The target, a nuclear transport factor 2 family protein from Undibacterium: MEHAEKVALIQRYLDEYQAFHLVGMLDCLHEQVHFQYIANGSVQVSTEGKDAFRQLAEGSAGLFSARQQTITDLREEGDVMHADIAFRGTLAQATPDGLQAGTEIQLQGRSEFRFQDGCILSVSEIIG

The starting binder, a 63-residue minibinder: SREELIERIARLYEAILDEFREKGLNEEAALIAFWIILRARYGDRDDFDEILREFQERFRARR

Backbone model:
Amino acid sequence: MEHAEKVALIQRYLDEYQAFHLVGMLDCLHEQVHFQYIANGSVQVSTEGKDAFRQLAEGSAGLFSARQQTITDLREEGDVMHADIAFRGTLAQATPDGLQAGTEIQLQGRSEFRFQDGCILSVSEIIG
Amino acid sequence: SREELIERIARLYEAILDEFREKGLNEEAALIAFWIILRARYGDRDDFDEILREFQERFRARR
């Protein structure tokens, strides 16, 4: 894949994410997609394949009434696209620790993307 | 105190996990939700990394 095609695919994936369009997100992914959620240097969640990704994404989507991942910088190094991400989410419900529905959460993180067969083969979301 | 905060964080995790289980939602998604909420509430603390290290040690020991 050319660099511009990788950029377009990442942006489409994030557009579908913001829109809560799970099928659209899955269409960007390889059948054997590998997903990782990494917090403070430690892998917290790891999934293999679209079905495991779908179940994870369904569970995660309900936390927010609105969500957005904005690319603030994008670099290609070797076979990996590195994206700096500004996350903004609006809570759909109160949390057990007292944050209320409608609370806006802002976090900084980064994502790493790898590609195969014109699809996203790997997504690592990295916070901390 | 730091001990009180770590216990509060553990109760937050368990409450989120219990809610996801009750709704039949993916339990690994509960962990992602927990990390997002944890960072939103406590991520600006000067001692956050130490709190995380102590929490993760207790969480692993509980397993």

The site on the target combined a helix (Q55 to L63), several strands (including Y37, Q44, V45, I105, L107 and I127) and loops bearing N40, F64 and Q93 to L99. The binder's second helix made most of the starting contacts, while its first reached the target's P96 loop and its third met N40. All structures and outcomes here were computed, and none has been confirmed by experiment.

The first variant was I36→E, in the binder's second helix, where the isoleucine rested against the target's L63, F64, I105 and L107. Its predicted binding was worse than that of the parent, meaning the best design so far. Glutamate kept only F64 and L107, and burying a charge among such oily residues was probably costly.

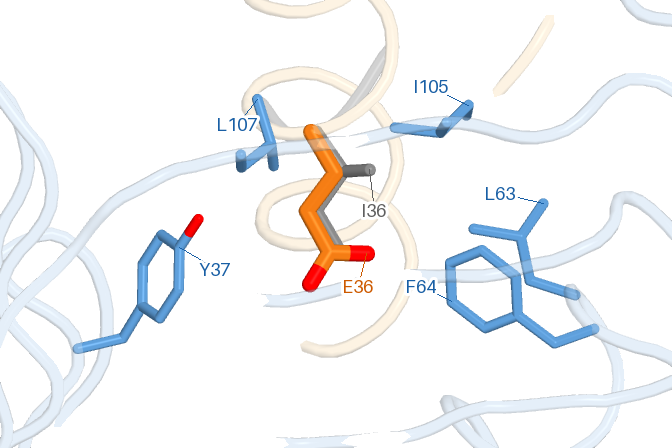
I36→E near target L63, F64, I105 and L107, with the old side chain gray, the new one orange and target residues blue. Only one of the repeated predictions is pictured each time, with dashes for its possible hydrogen bonds; the text goes by what most predictions agree on, which may be fewer bonds.

L31→N, on the same helix, replaced a leucine lying against target Q44 and V45. Affinity was estimated to be close to the parent's, so the parent stayed. Asparagine only grazed those residues, suggesting that the leucine's contacts contributed little.

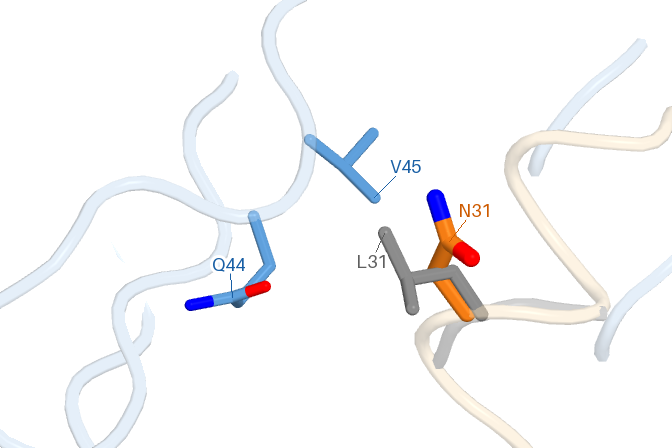
L31→N beside target Q44 and V45.

In the third helix, D49→Q changed an aspartate that just brushed target N40. Predicted affinity was conserved, and the mutation was set aside. Glutamine hydrogen-bonded to N40, but such a bond may do little more than replace one to water.

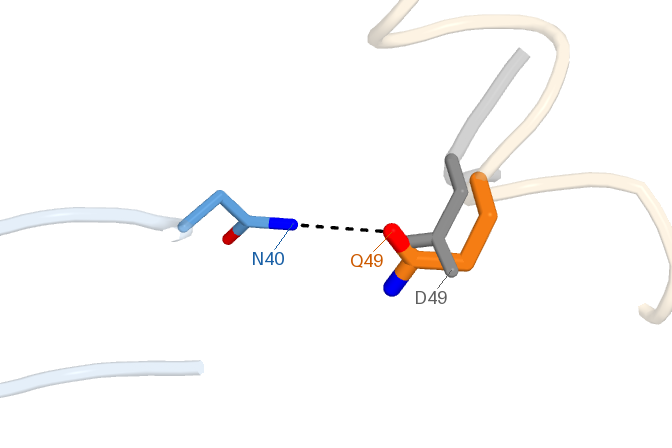
D49→Q beside target N40.

R39→Y replaced a second-helix arginine that hydrogen-bonded to target N40 and touched I127. The model judged binding better, and this became the parent. Tyrosine lay against target I127 and G128, while the binder's W35 and Q56 picked up contacts with N40. A flat ring plausibly suited this partly nonpolar surface better than a flexible, charged chain.

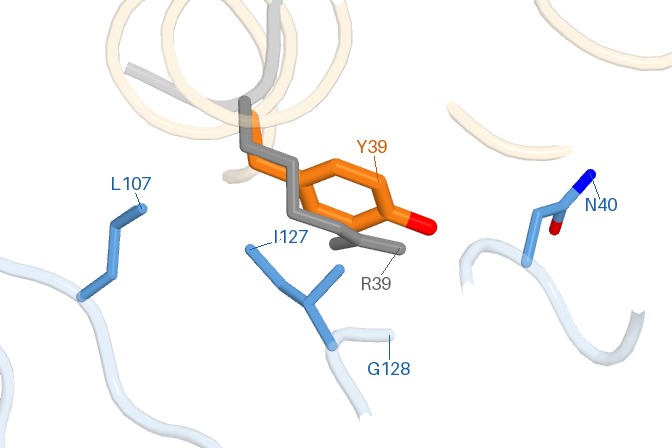
R39→Y with target N40, L107, I127 and G128.

Two residues along, R41→H changed an arginine that formed a salt bridge with target D97 and leaned on D97 and L99. Estimated affinity was near the parent's, and arginine stayed. Histidine touched both residues and offered D97 a hydrogen bond, which may have covered for the salt bridge.

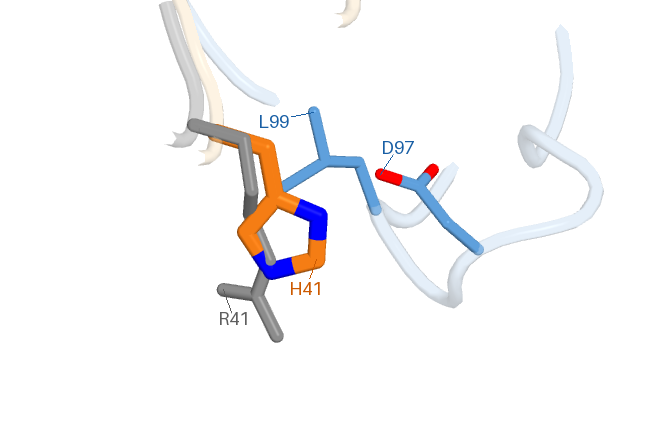
R41→H with target D97 and L99.

N26→D altered the loop between the binder's first two helices, where asparagine sat against target Q55 and L56. It left predicted affinity about the same and was not kept. The similarly shaped aspartate held both contacts and added a hydrogen bond to L56's backbone, with no evident benefit.

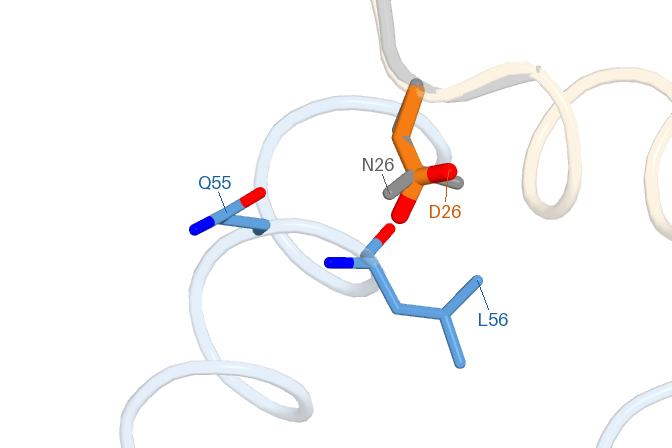
N26→D with target Q55 and L56.

The next variant paired I32→M with W35→Y in the second helix. The isoleucine touched target Y37, V45 and L56; the tryptophan touched Y37, A39, N40 and Q44, hydrogen-bonding to the last. Modelled binding was equivalent, so the parent stood. Methionine added target F35, and tyrosine kept all the tryptophan's contacts except N40. Both mutations preserved the character of the side chain, which may explain the tie.

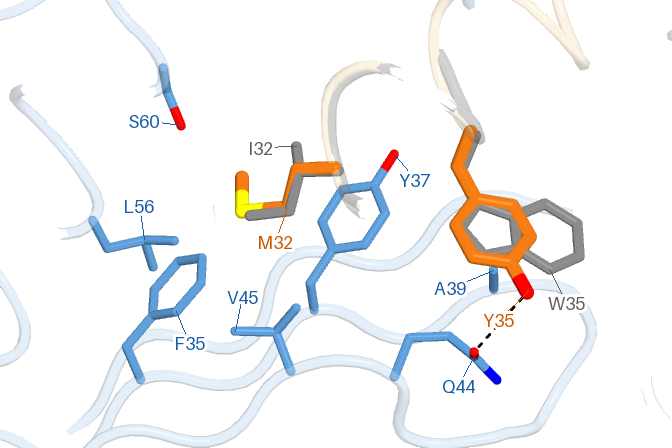
I32→M and W35→Y among target F35, Y37, A39, Q44, V45 and L56.

A15→T and I16→L changed two first-helix residues that met target P96. Affinity was estimated to be similar, and neither was carried forward. Both replacements still met the proline, apparently serving much as the originals had, although the binder's K23 lost its hydrogen bond to target Q93.

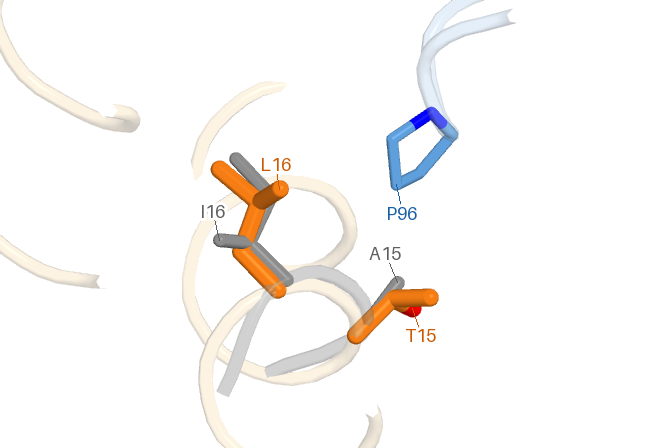
A15→T and I16→L around target P96.

W35→Y then appeared with A40→Y, also in the second helix. The tryptophan again started against target Y37, A39, N40 and Q44, while the alanine touched only I105. Together they improved predicted affinity, and both entered the parent. Binder Y40 spanned target L99, T103 and I105, Y35 kept the hydrogen bond to Q44, and Y39 gained L107 and a hydrogen bond to N40's backbone. Since W35→Y had been in a neutral pair, the extra surface covered by Y40 is the likelier explanation, though it was never tested alone.

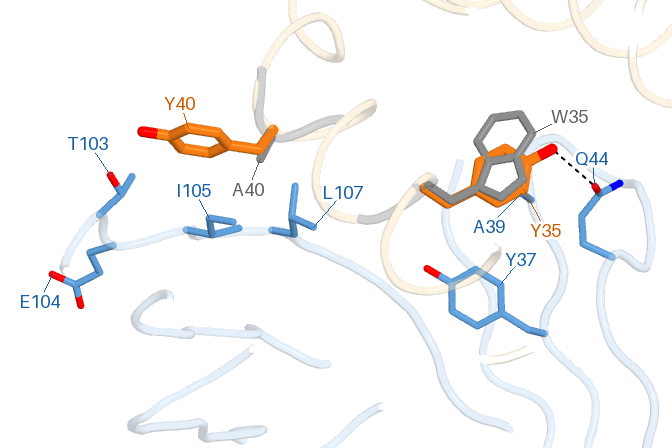
W35→Y and A40→Y with target Y37, A39, Q44, T103 and I105.

Y40→L was combined with Q56→M. The tyrosine covered target L99, T103 and I105, and the third-helix glutamine skimmed A39, N40, S42 and Q44. Computed binding was worse, and the pair was dropped. Leucine reached only I105, methionine settled against Q44, and the binder's I36 and Y39 lost I105 and L107, respectively. This fits a need for reach at position 40, but the methionine may share the blame.

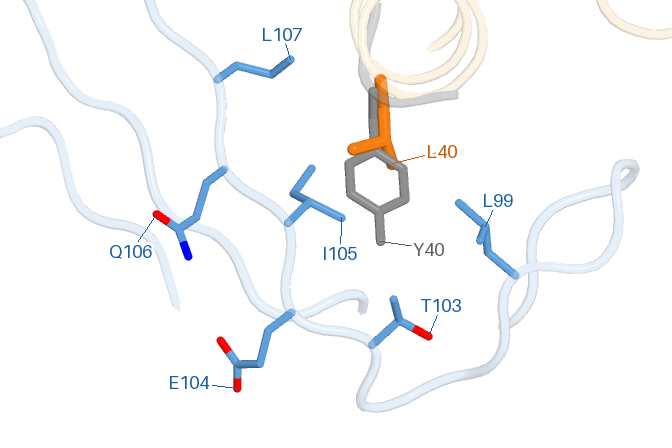
Y40→L with target L99, T103, I105 and L107.

I16→Y enlarged a first-helix residue touching target P96. The affinity estimate stayed close to the parent's, so isoleucine remained. Tyrosine added target T95, but the binder's I36 lost I105, and gains and losses may have cancelled.

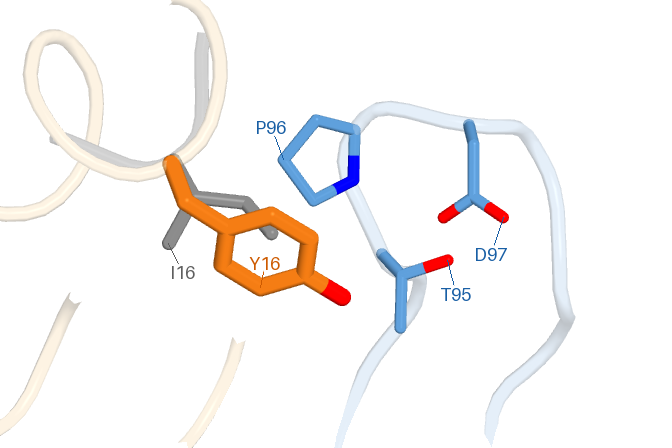
I16→Y beside target T95, P96 and D97.

A29→L and Y35→S came together in the second helix. The alanine faced target G59 and S60, and the tyrosine lay along Y37, A39 and Q44. Predicted affinity was compromised, and both were discarded. Leucine added target L56 and L63, but serine kept only Y37, now with a hydrogen bond, and the binder's N26 lost Q55 and L56. Either losing the ring or crowding the target's helix could have been responsible.

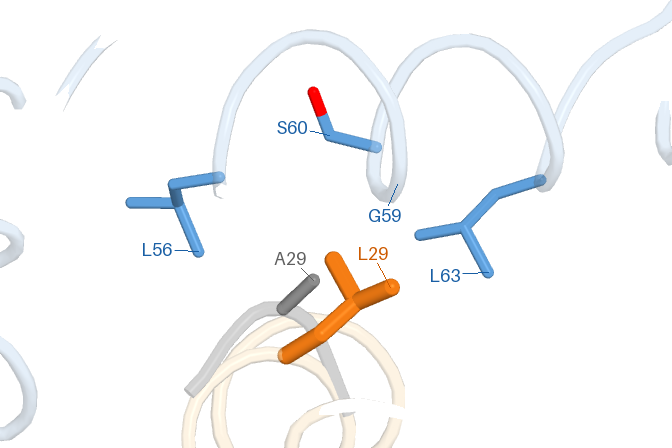
A29→L against target L56, G59, S60 and L63.

L12→M and R41→L both concerned target D97. The first-helix leucine touched it, while the arginine bonded to its side chain and backbone and also met L99. The model judged binding equivalent, and the parent was retained. Methionine kept D97, and the new leucine touched D97 and L99 without any polar bond. As with histidine earlier, the salt bridge looked dispensable.

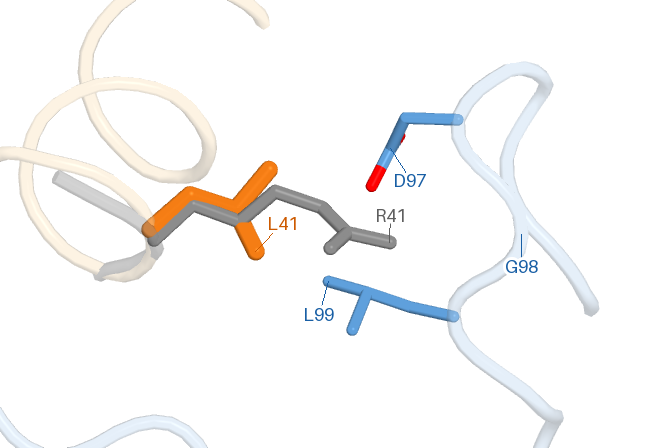
R41→L with target D97, G98 and L99.

In the first helix, L12→A shortened that same leucine beside target D97, and F20→Y changed a ring at the fringe of G59. Affinity was estimated to be about level, and neither was kept. Alanine still reached D97, and tyrosine only brushed G59 and L63, so both positions seemed peripheral.

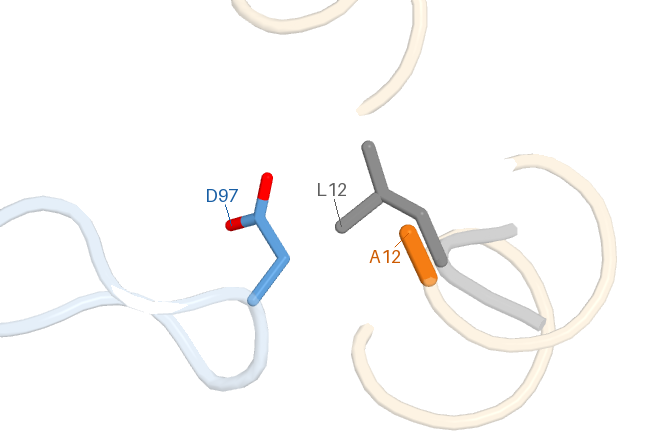
L12→A beside target D97.

I37→H and L52→S replaced a second-helix residue touching target T95 and a third-helix residue touching N40. The pair lowered predicted affinity and was dropped. Histidine kept T95, serine nearly lost N40, and the binder's L31, I32 and Y35 each lost a contact with the target's strands. Making two hydrophobic positions polar may have disturbed how the binder sat.

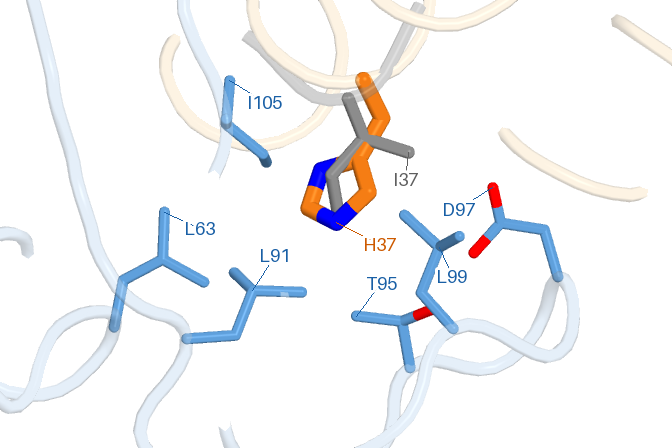
I37→H among target L63, T95, D97, L99 and I105.

E19→W, in the first helix, was paired with D49→R. The glutamate made only glancing contact with target P96, as did the aspartate with N40. Modelled binding was better, and this variant became the parent. Tryptophan spread across target L63, Q93, T95 and P96, linking the target's helix to its loop, while R49 made a backbone hydrogen bond to N40. That bond had also appeared in the neutral I16→Y variant, so the indole's broad contact is the more plausible cause, though the two mutations were not separated.

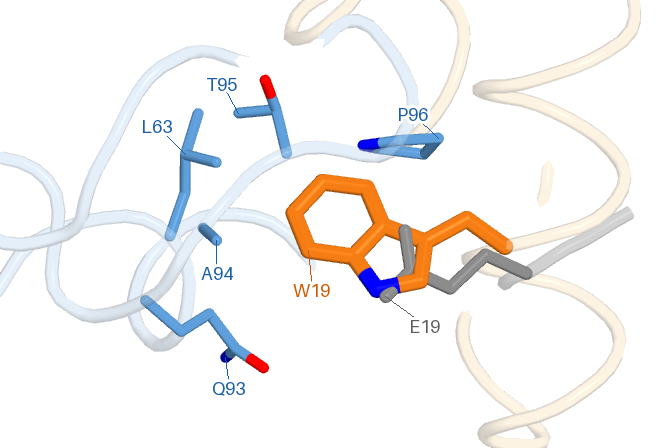
E19→W with target L63, Q93, A94, T95 and P96.

A15→Q and Y39→D followed. The alanine touched target P96, while the tyrosine covered L107, I127 and G128 and hydrogen-bonded to N40's backbone. Estimated affinity fell below the parent's, and neither was adopted. Glutamine kept P96, but aspartate retained only L107. Trading a ring for a short, charged group beside nonpolar residues probably did the damage, although glutamine cannot be ruled out.

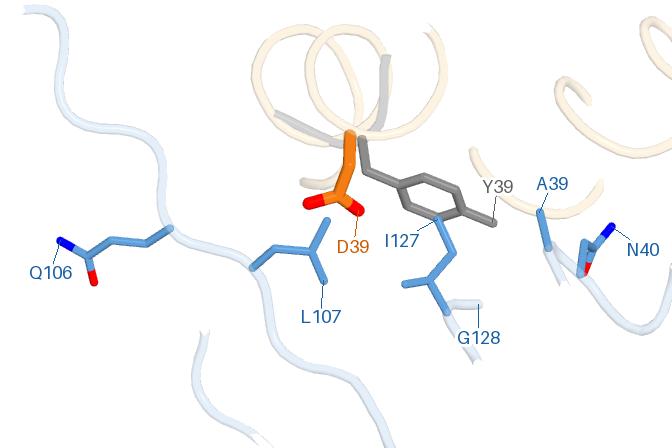
Y39→D with target N40, L107, I127 and G128.

A15→L changed the same alanine by target P96, alongside R53→E, a third-helix residue at the margin of N40. Predicted affinity was conserved, and the parent stayed. Leucine added target D97 and glutamate remained marginal, suggesting that these edges were tolerant of added bulk and a reversed charge.

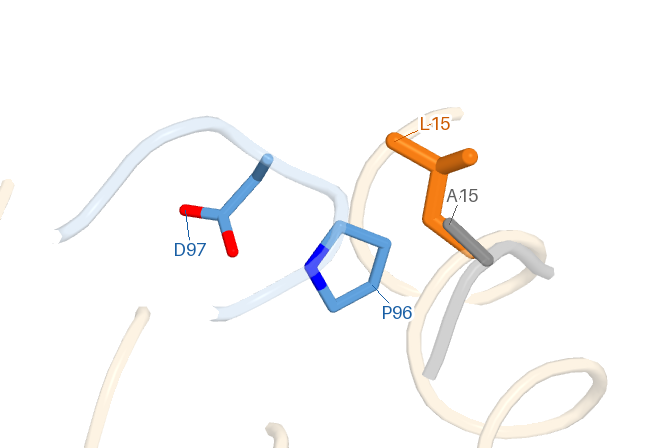
A15→L beside target P96 and D97.

L31→Y was paired with I37→H, replacing a leucine against target Q44 and V45 and an isoleucine against T95. Computed binding was worse, and both were rejected. Tyrosine kept only V45, histidine touched T95 and L63, and the binder's E28 and R60 lost V45 and Q44, respectively. Both variants containing H37 fared worse, hinting that a polar ring fits poorly there, but each carried a second mutation.

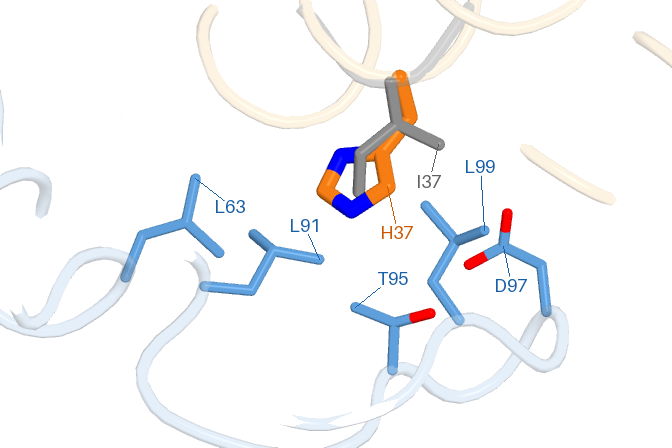
I37→H among target L63, L91, T95, D97 and L99.

The best design overall was the parent produced by E19→W and D49→R, which also carried W35→Y, R39→Y and A40→Y. Its predicted binding was far better than the starting binder's, and its interface was modelled with confidence.

The final binder: SREELIERIARLYEAILDWFREKGLNEEAALIAFYIILYYRYGDRDDFREILREFQERFRARR

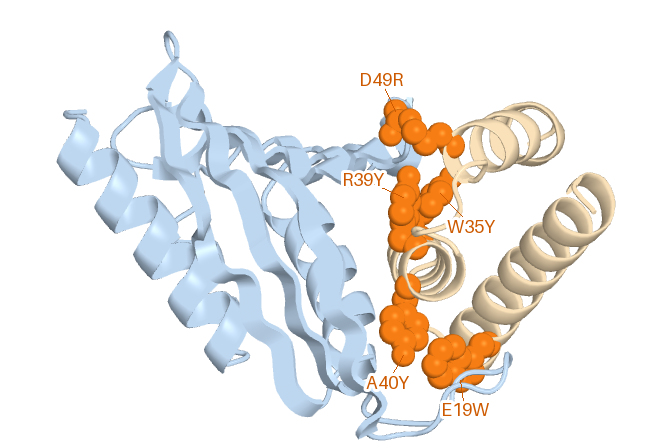
The final complex, with the target pale blue, the binder pale orange and side chains that differ from the start as orange spheres.

For this target, the predictions favor a hydrophobic second helix bordered by aromatic rings. Binder I36 sits against target F64, I105 and L107, and I32 against F35, Y37, V45 and L56. Around them, the favored design has a ring at 35 that hydrogen-bonds to target Q44, tyrosine at 39 over L107, I127 and G128, tyrosine at 40 reaching L99, T103 and I105, and tryptophan at 19 between L63 and the P96 loop. Of these rings, only Y39 showed its benefit as a single mutation.

The predictions argue against an acid at binder position 36 and, less directly, against aspartate at 39, smaller side chains at 35 and 40, and histidine at 37. Positions 12, 15, 16, 26 and 41 tolerated a range of changes, and neither added peripheral hydrogen bonds nor the salt bridge to target D97 made a clear difference. The modelled gains came where a large ring could cover more of the target's nonpolar surface.